# Shaping a minibinder against a carrier domain-containing protein

The target is a carrier domain-containing protein, represented by this sequence: MAGRPDLGRADLLTMLAEMTAKPVDQVSDRVGSMELAWLVHLVEQRYDRRLDLTDDQLAGIRTVDDALVVFHTCLTAPADG

The starting minibinder has this sequence: SAEEFKEAIENFLNVVKVAKTPSARAFNMMIAELRDGFREAGKAGVEVAKEYLDELKDAVKVVEKKWGKERAKKLEELIRFFEEGIKNNN

Structure prediction before any mutation:
Amino acid sequence: MAGRPDLGRADLLTMLAEMTAKPVDQVSDRVGSMELAWLVHLVEQRYDRRLDLTDDQLAGIRTVDDALVVFHTCLTAPADG
Amino acid sequence: SAEEFKEAIENFLNVVKVAKTPSARAFNMMIAELRDGFREAGKAGVEVAKEYLDELKDAVKVVEKKWGKERAKKLEELIRFFEEGIKNNN
Repeated sequence: MAGRPDLGRADLLTMLAEMTAKPVDQVSDRVGSMELAWLVHLVEQRYDRRLDLTDDQLAGIRTVDDALVVFHTCLTAPADG
Repeated sequence: SAEEFKEAIENFLNVVKVAKTPSARAFNMMIAELRDGFREAGKAGVEVAKEYLDELKDAVKVVEKKWGKERAKKLEELIRFFEEGIKNNN
């Protein structure tokens, strides 16, 4: 089955708002290591699959949009090939 | 920096409060980040850890109840790591 890229920027911001206990419009766009661990957890849980991020992908994630691109790439790839 | 370490602790504590059980991988990433943050913050990190030590200890009980004894044990080990650093830098 092809990936399910219904994950959007607003979803990631909502996830970060939950972690930081801030209103979504006050959530920083910056994604550090703790934020990334949280987002990976929730996205893996939502789609019931592993996100196997490479070191290059991890190093390239600085913003919510960076994370979204990487997650979409991972979610559209064959996971159980 | 000490500011990044403080934010990491605050975010972790809030995750404990609001989140369903994280995967073992996600939990281990969070613990490693807290450990690395303490080491990287140096002496300023000692002050931050002192500030949050009681809240972290309270969180052990919440983690045990919500996420299980193994995760609670890992958090206790992290707390002892902080306590040791605090003792050695006073």

All structures and binding outcomes described here are predicted by computation, not measured.

## Helix 2 and the target's Met34

Round 1 assesses alanine in place of Glu33, in the binder's second helix, and the variant is predicted to outperform the starting design by a wide margin. Both side chains rest against the target's Ser33 and Met34. The likely difference is cost: glutamate holds a charge beside a nonpolar methionine, whereas alanine fits with little desolvation and favors a helix. This variant becomes the incumbent, the design on which further mutations are made.

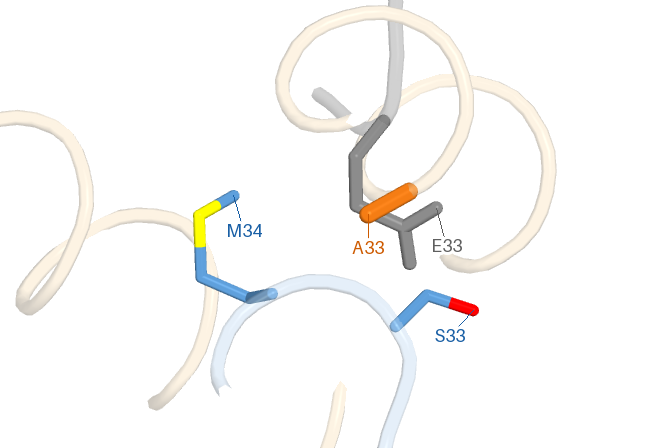
Alanine in place of Glu33 is shown by the target's Ser33 and Met34, with the old side chain gray, the new one orange and target residues blue. Here and below, any dashes link polar atoms that lie close in one sampled model; the discussion ignores those that don't recur across predictions.

In round 2, with isoleucine in place of Met30, predicted binding goes down sharply. Either residue touches the target's Met34 and Ala37, so the contacts alone do not explain the loss. Flexible methionine may settle into a space that isoleucine, branched close to the backbone, fits poorly. Met30 stays.

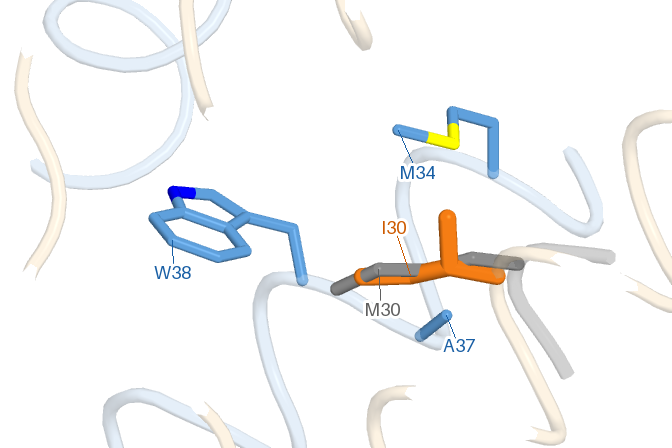
Isoleucine in place of Met30 is shown with the target's Met34, Ala37 and Trp38.

## Helix 1 and the adjoining loop

Round 3 puts leucine in place of Asn14, which appears from the calculation to compromise binding. From helix 1, the asparagine hydrogen-bonds to the target's backbone at Glu18 and Met19. Leucine has no polar group to do this and only grazes Met19, which probably accounts for the loss. The incumbent stands.

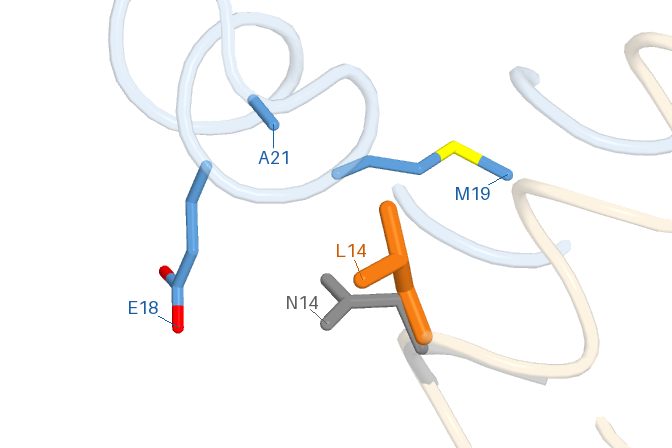
Leucine in place of Asn14 is shown with the target's Glu18, Met19 and Ala21.

Round 4 combines aspartate in place of Asn11, leucine in place of Pro22 and glutamate in place of Lys65, and the model estimates that they boost binding. In the loop, proline touches the target's His41, while leucine reaches Trp38 as well. The backbones of the binder's Thr21 and Ser23 also gain hydrogen bonds to His41. Asp11 keeps the contact with the target's Met19 but brings a negative charge near its Glu35, and the binder's Ala33 loses touch with Met34. Position 65 has no lasting target contact. The loop is a plausible source of the gain, though no mutation is isolated here. All three carry forward.

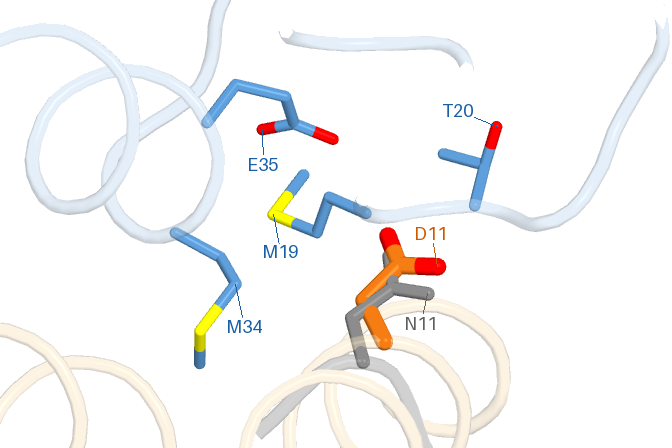
Aspartate in place of Asn11 is shown with the target's Met19, Thr20, Met34 and Glu35.

## Across the two contact helices

Round 5 tries leucine in place of Ala26, valine in place of Met29 and leucine in place of Met30, a set that presumably leaves the binder far inferior to the incumbent in modelled binding. Leu26 adds the target's Ala37 to the existing His41 contact, and Val29 still meets Ala37. Leu30 retains Met34 but gives up Ala37 and Trp38. The binder's loop also loses its Leu22 contact with Trp38 and its Ser23 bond to His41. Reshaping helix 2 seems to disturb the neighboring fit, and the set is discarded.

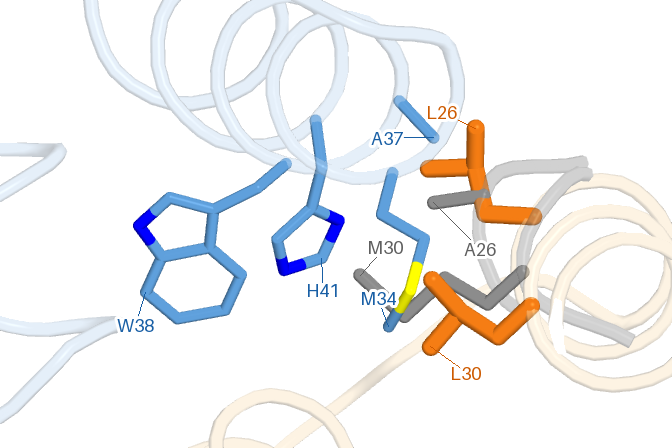
Leucines in place of Met30 and Ala26 are shown with the target's Met34, Ala37, Trp38 and His41.

When round 6 introduces methionine in place of Asp11, glutamate in place of Arg25 and valine in place of Met30, predicted binding declines steeply. The variant cannot be placed reliably on the target, so its contacts are unknown. In the incumbent, Asp11 touches the target's Met19, Arg25 forms a salt bridge with its Glu44, and Met30 lies against its Met34, Ala37 and Trp38. Reversing the charge at 25 and shortening the side chain at 30 could both hurt. None of the mutations is kept.

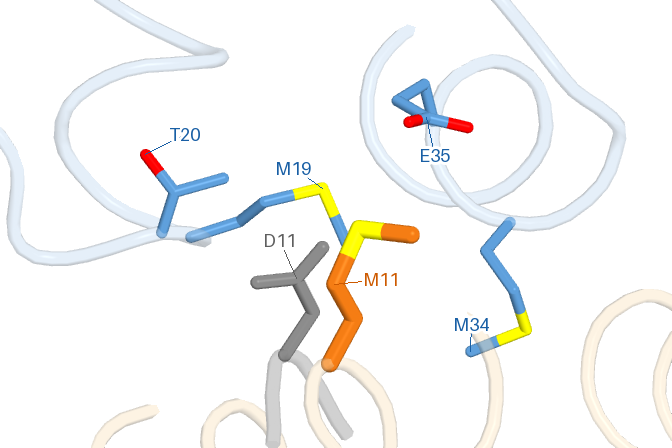
Methionine in place of Asp11 is shown with the target's Met19, Thr20, Met34 and Glu35.

Round 7 assesses leucine in place of Arg25, and the variant is predicted to underperform the incumbent. Although arginine sits near the target's like-charged Arg50, it pairs with Glu44 and hydrogen-bonds to the backbone of Leu51. Leucine can do neither and finds no stable partner, suggesting that these polar links matter. Arg25 stays.

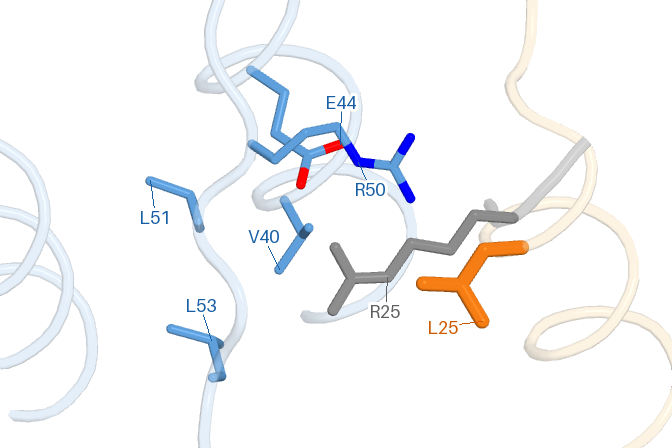
Leucine in place of Arg25 is shown with the target's Val40, Glu44, Arg50, Leu51 and Leu53.

Round 8 brings arginine in place of Asp11, lysine in place of Arg25 and leucine in place of Ala26, which together appear to compromise computed binding severely. The binder shifts on the target. Arg11 touches the target's Met19 and Met34 and pairs with Glu35, Lys25 turns to its Asp55 and Leu58, and Leu26 meets its Leu36 and Val40 instead of His41. The binder's Ala19 trades Trp38 for His41, its Val15 leaves Met19, and its Glu4 loses a salt bridge to Arg30. The new contacts apparently cannot make up for the displacement, and the incumbent stands.

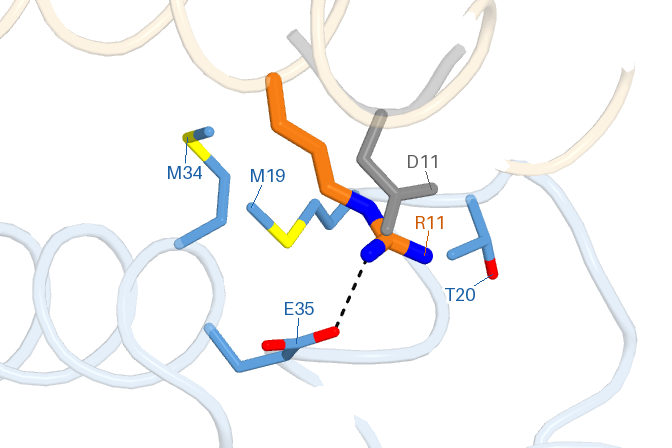
Arginine in place of Asp11 is shown with the target's Met19, Thr20, Met34 and Glu35.

For round 9, the model estimates that asparagine in place of Arg25 diminishes binding. Asparagine only brushes the target's Val40, Glu44 and Leu51, without arginine's salt bridge or backbone hydrogen bond. Polarity alone seems insufficient at a site that probably needs reach and positive charge. The mutation is dropped.

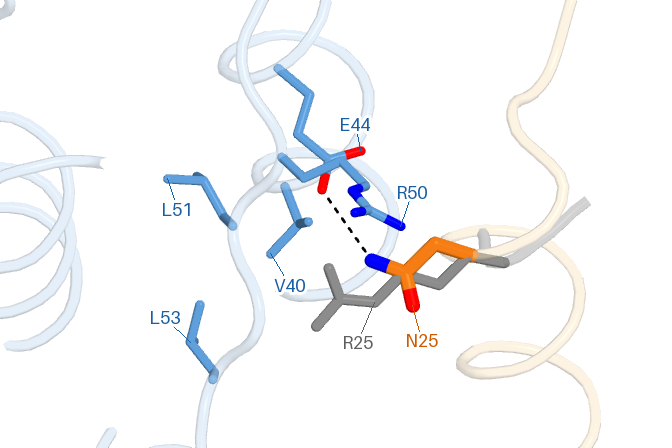
Asparagine in place of Arg25 is shown with the target's Val40, Glu44, Arg50, Leu51 and Leu53.

Round 10 tests tryptophan in place of Phe12, alanine in place of Thr21 and glutamine in place of Ala26, which presumably make the binder far inferior in predicted binding. Each position keeps its target partner: 12 touches Met34, 21 bonds through its backbone to His41, and 26 lies against His41. Elsewhere, the binder's Glu4, Leu22 and Ser23 lose their links to Arg30, Trp38 and His41, respectively. Added bulk at 12 or 26 may unsettle the fit, but the effects cannot be separated. The set is discarded.

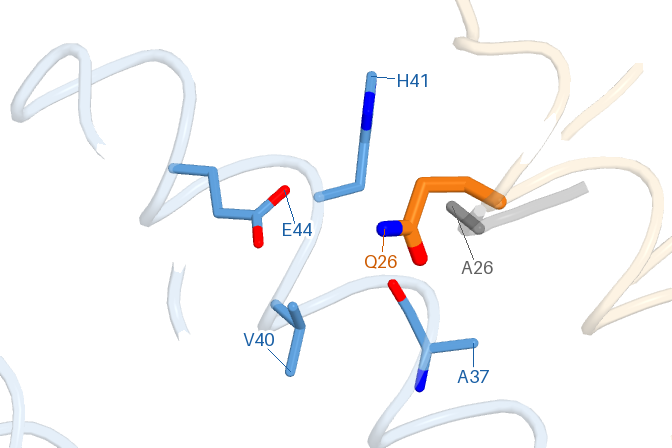
Glutamine in place of Ala26 is shown with the target's Ala37, Val40, His41 and Glu44.

## Charged positions in and around the interface

When round 11 introduces arginine in place of Asp11 by itself, predicted binding improves. Aspartate sits close to the target's Glu35, a like charge. Arginine forms a salt bridge there, keeps the Met19 contact and adds Thr20, while the binder's Ala33 regains Met34. Relief of that repulsion apparently outweighs the nearness of the target's positive Lys22 and Arg30. Arg11 joins the incumbent. The same mutation is present in round 8, which shows how a combination can conceal a useful change.

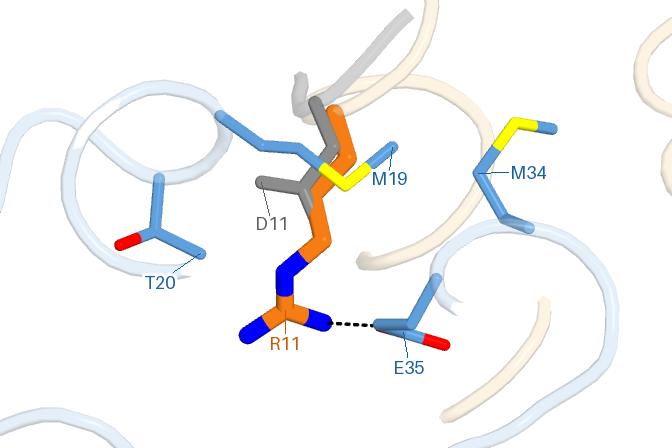
Arginine in place of Asp11 is shown beside the target's Met19, Thr20, Met34 and Glu35.

Round 12 assesses lysine in place of Glu65, and the variant is predicted to perform much like the incumbent. Neither residue engages the target steadily from this site on helix 3, so position 65 probably contributes little in round 4. Glu65 remains.

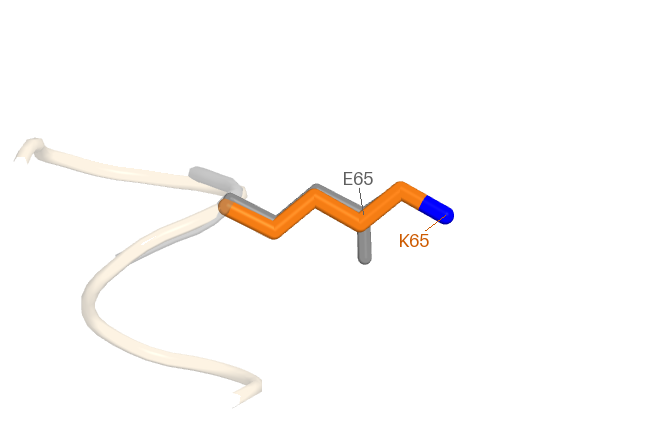
Lysine in place of Glu65 is shown, with no target residue near enough to draw.

In round 13, with aspartate in place of Glu4, computed binding stays about level. In this incumbent the glutamate, early in helix 1, only skims the target's Arg30, and the shorter aspartate has no persistent contact. There seems to be little to lose. Glu4 is retained.

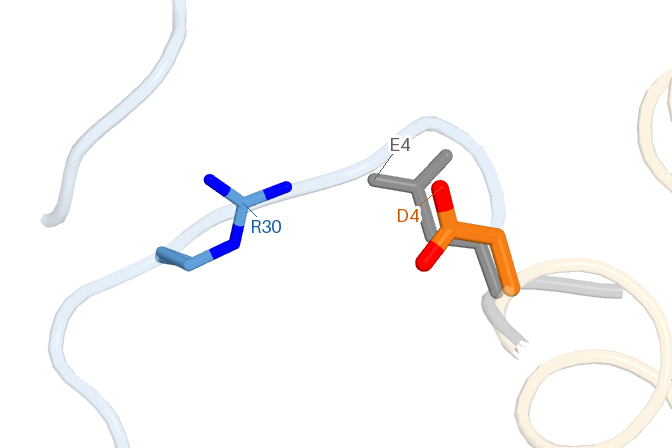
Aspartate in place of Glu4 is shown with the target's Arg30.

## The His41 patch and the surrounding rim

Round 14 puts leucine in place of Ala26 alone, and by the calculation this appears to compromise binding severely. Alanine touches the target's His41, and leucine adds Ala37 and Val40. Along helix 1, the binder's Val18 gains Trp38, but its Glu7 loses a salt bridge to Arg30, its Ala8 leaves Met34, and its Asn14 loses the bond to the Met19 backbone. A large residue here probably acts as a wedge, which would also fit rounds 5, 8 and 10. Ala26 stays.

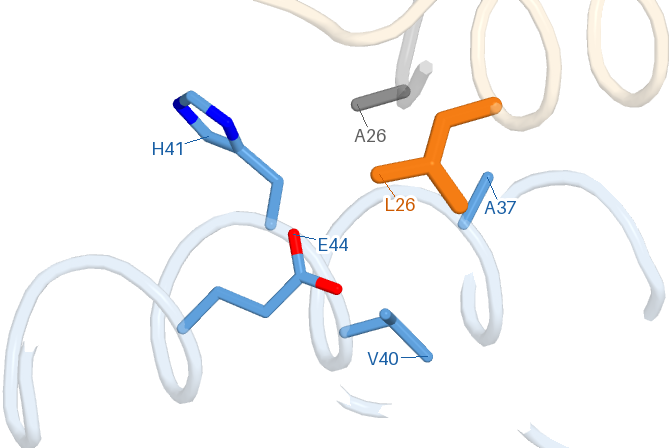
Leucine in place of Ala26 is shown with the target's Ala37, Val40, His41 and Glu44.

Round 15 combines asparagine in place of Arg11, isoleucine in place of Val18 and lysine in place of Arg25, presumably making the binder superior to the incumbent in modelled binding. Asn11 keeps the target's Met19 and exchanges the Glu35 salt bridge for a hydrogen bond, taking a positive charge away from Lys22 and Arg30. Ile18 rests against the target's Glu18, which valine scarcely reaches. Lys25 preserves the links to the target's Glu44 and Leu51 and lies along Glu44, without arginine's close approach to Arg50. Any of these could help, and all three carry forward.

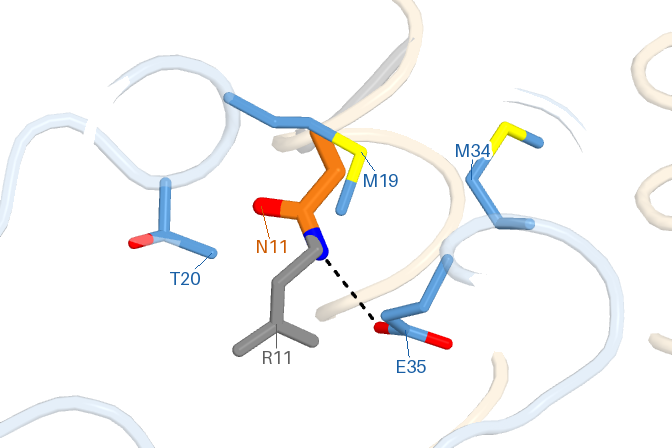
Asparagine in place of Arg11 is shown with the target's Met19, Thr20, Met34 and Glu35.

For round 16, the model estimates that phenylalanine in place of Ala8 leaves binding essentially unchanged. Alanine touches the target's Met34 from helix 1, and the ring extends to Gly32 and Ser33 as well. The site seems to have room for bulk without rewarding it. Ala8 is kept.

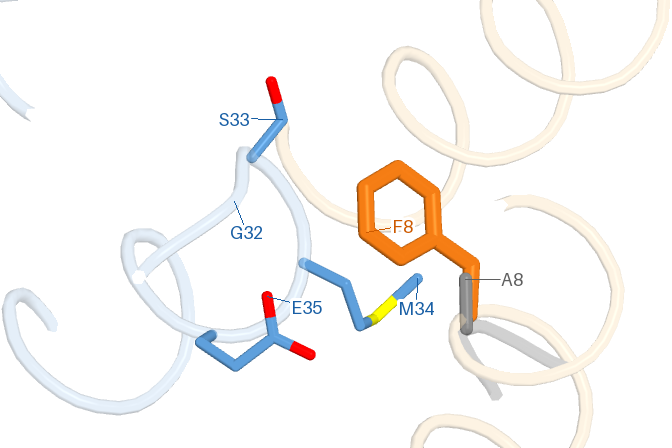
Phenylalanine in place of Ala8 is shown with the target's Gly32, Ser33, Met34 and Glu35.

In round 17, glycine in place of Ser23 presumably makes the binder inferior in predicted binding. The backbone hydrogen bond to the target's His41 survives. The binder's Ile18 gains Trp38, while its Lys25 no longer nestles against Glu44. These small changes do not clearly explain the result, though glycine may make the loop too flexible. Ser23 stays.

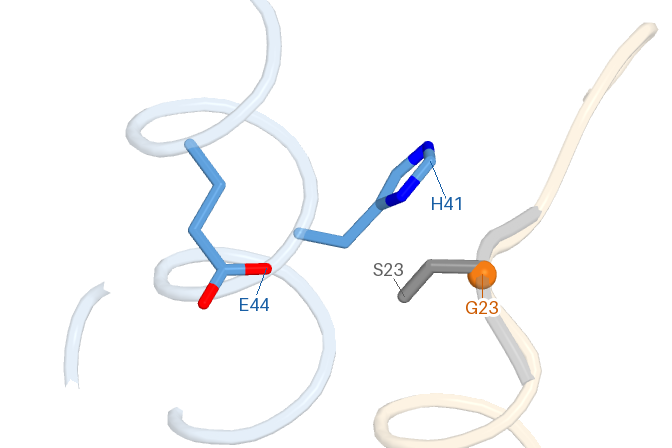
Glycine in place of Ser23 is shown with the target's His41 and Glu44.

When round 18 introduces asparagine in place of Ala8, predicted binding holds roughly steady. Both residues meet the target's Met34. The binder's Asn11 gains Thr20 but loses its hydrogen bond to Glu35, and its Lys25 loses close packing with Glu44. Position 8 again seems tolerant, and the incumbent stands.

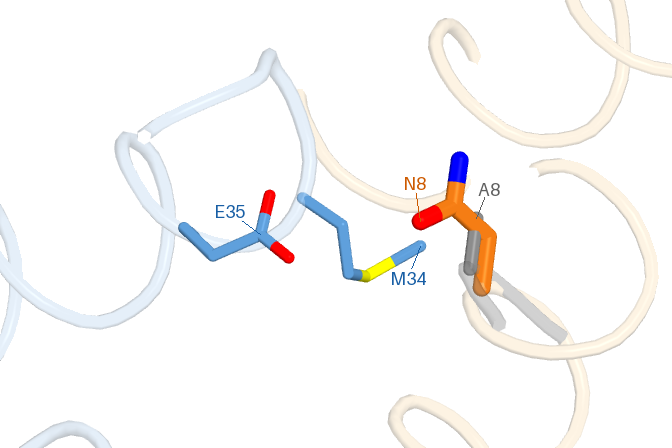
Asparagine in place of Ala8 is shown with the target's Met34 and Glu35.

## The interface as a whole

The best design is the round 15 variant, which is predicted to bind far better than the start and has a confidently modelled interface. It carries isoleucine in place of Val18, leucine in place of Pro22, lysine in place of Arg25, alanine in place of Glu33 and glutamate in place of Lys65.

Its sequence is: SAEEFKEAIENFLNVVKIAKTLSAKAFNMMIAALRDGFREAGKAGVEVAKEYLDELKDAVKVVEEKWGKERAKKLEELIRFFEEGIKNNN

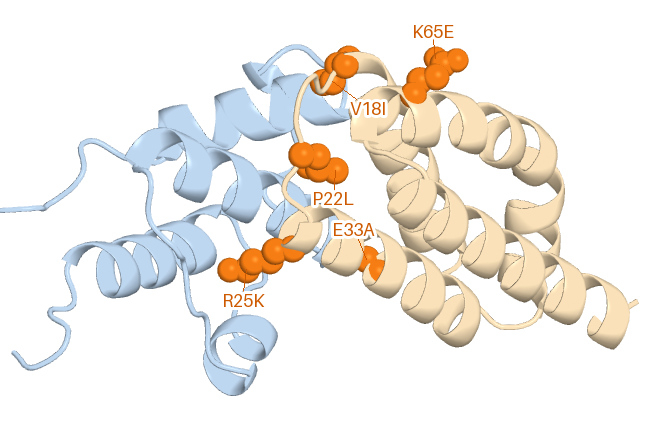
The whole final complex is shown with the target pale blue, the binder pale orange and the side chains that differ from the start as orange spheres.

The predictions favor a binder that covers the target's Met19, Met34, Ala37 and Trp38 with a nonpolar surface, supplied here by Phe12, Val15, Ala19, Leu22, Met29, Met30 and Leu34. Methionine is preferred at binder position 30, and small alanines suit 26 and 33. Around this core, they favor Asn14 for bonding to the target's backbone, a long positive side chain at 25 for the target's Glu44 and Leu51, and a hydrogen-bond donor at 11 for its Glu35. The binder's loop holds the target's His41 through its backbone, with serine preferred to glycine at 23.

The predictions disfavor bulk at binder position 26, isoleucine at 30, glutamate at 33, aspartate at 11, leucine at 14 and shorter, uncharged residues at 25. Positions 4, 8 and 65 tolerate the substitutions tried. Extra contacts at one site are no guarantee of better predicted binding, particularly when they cost contacts elsewhere.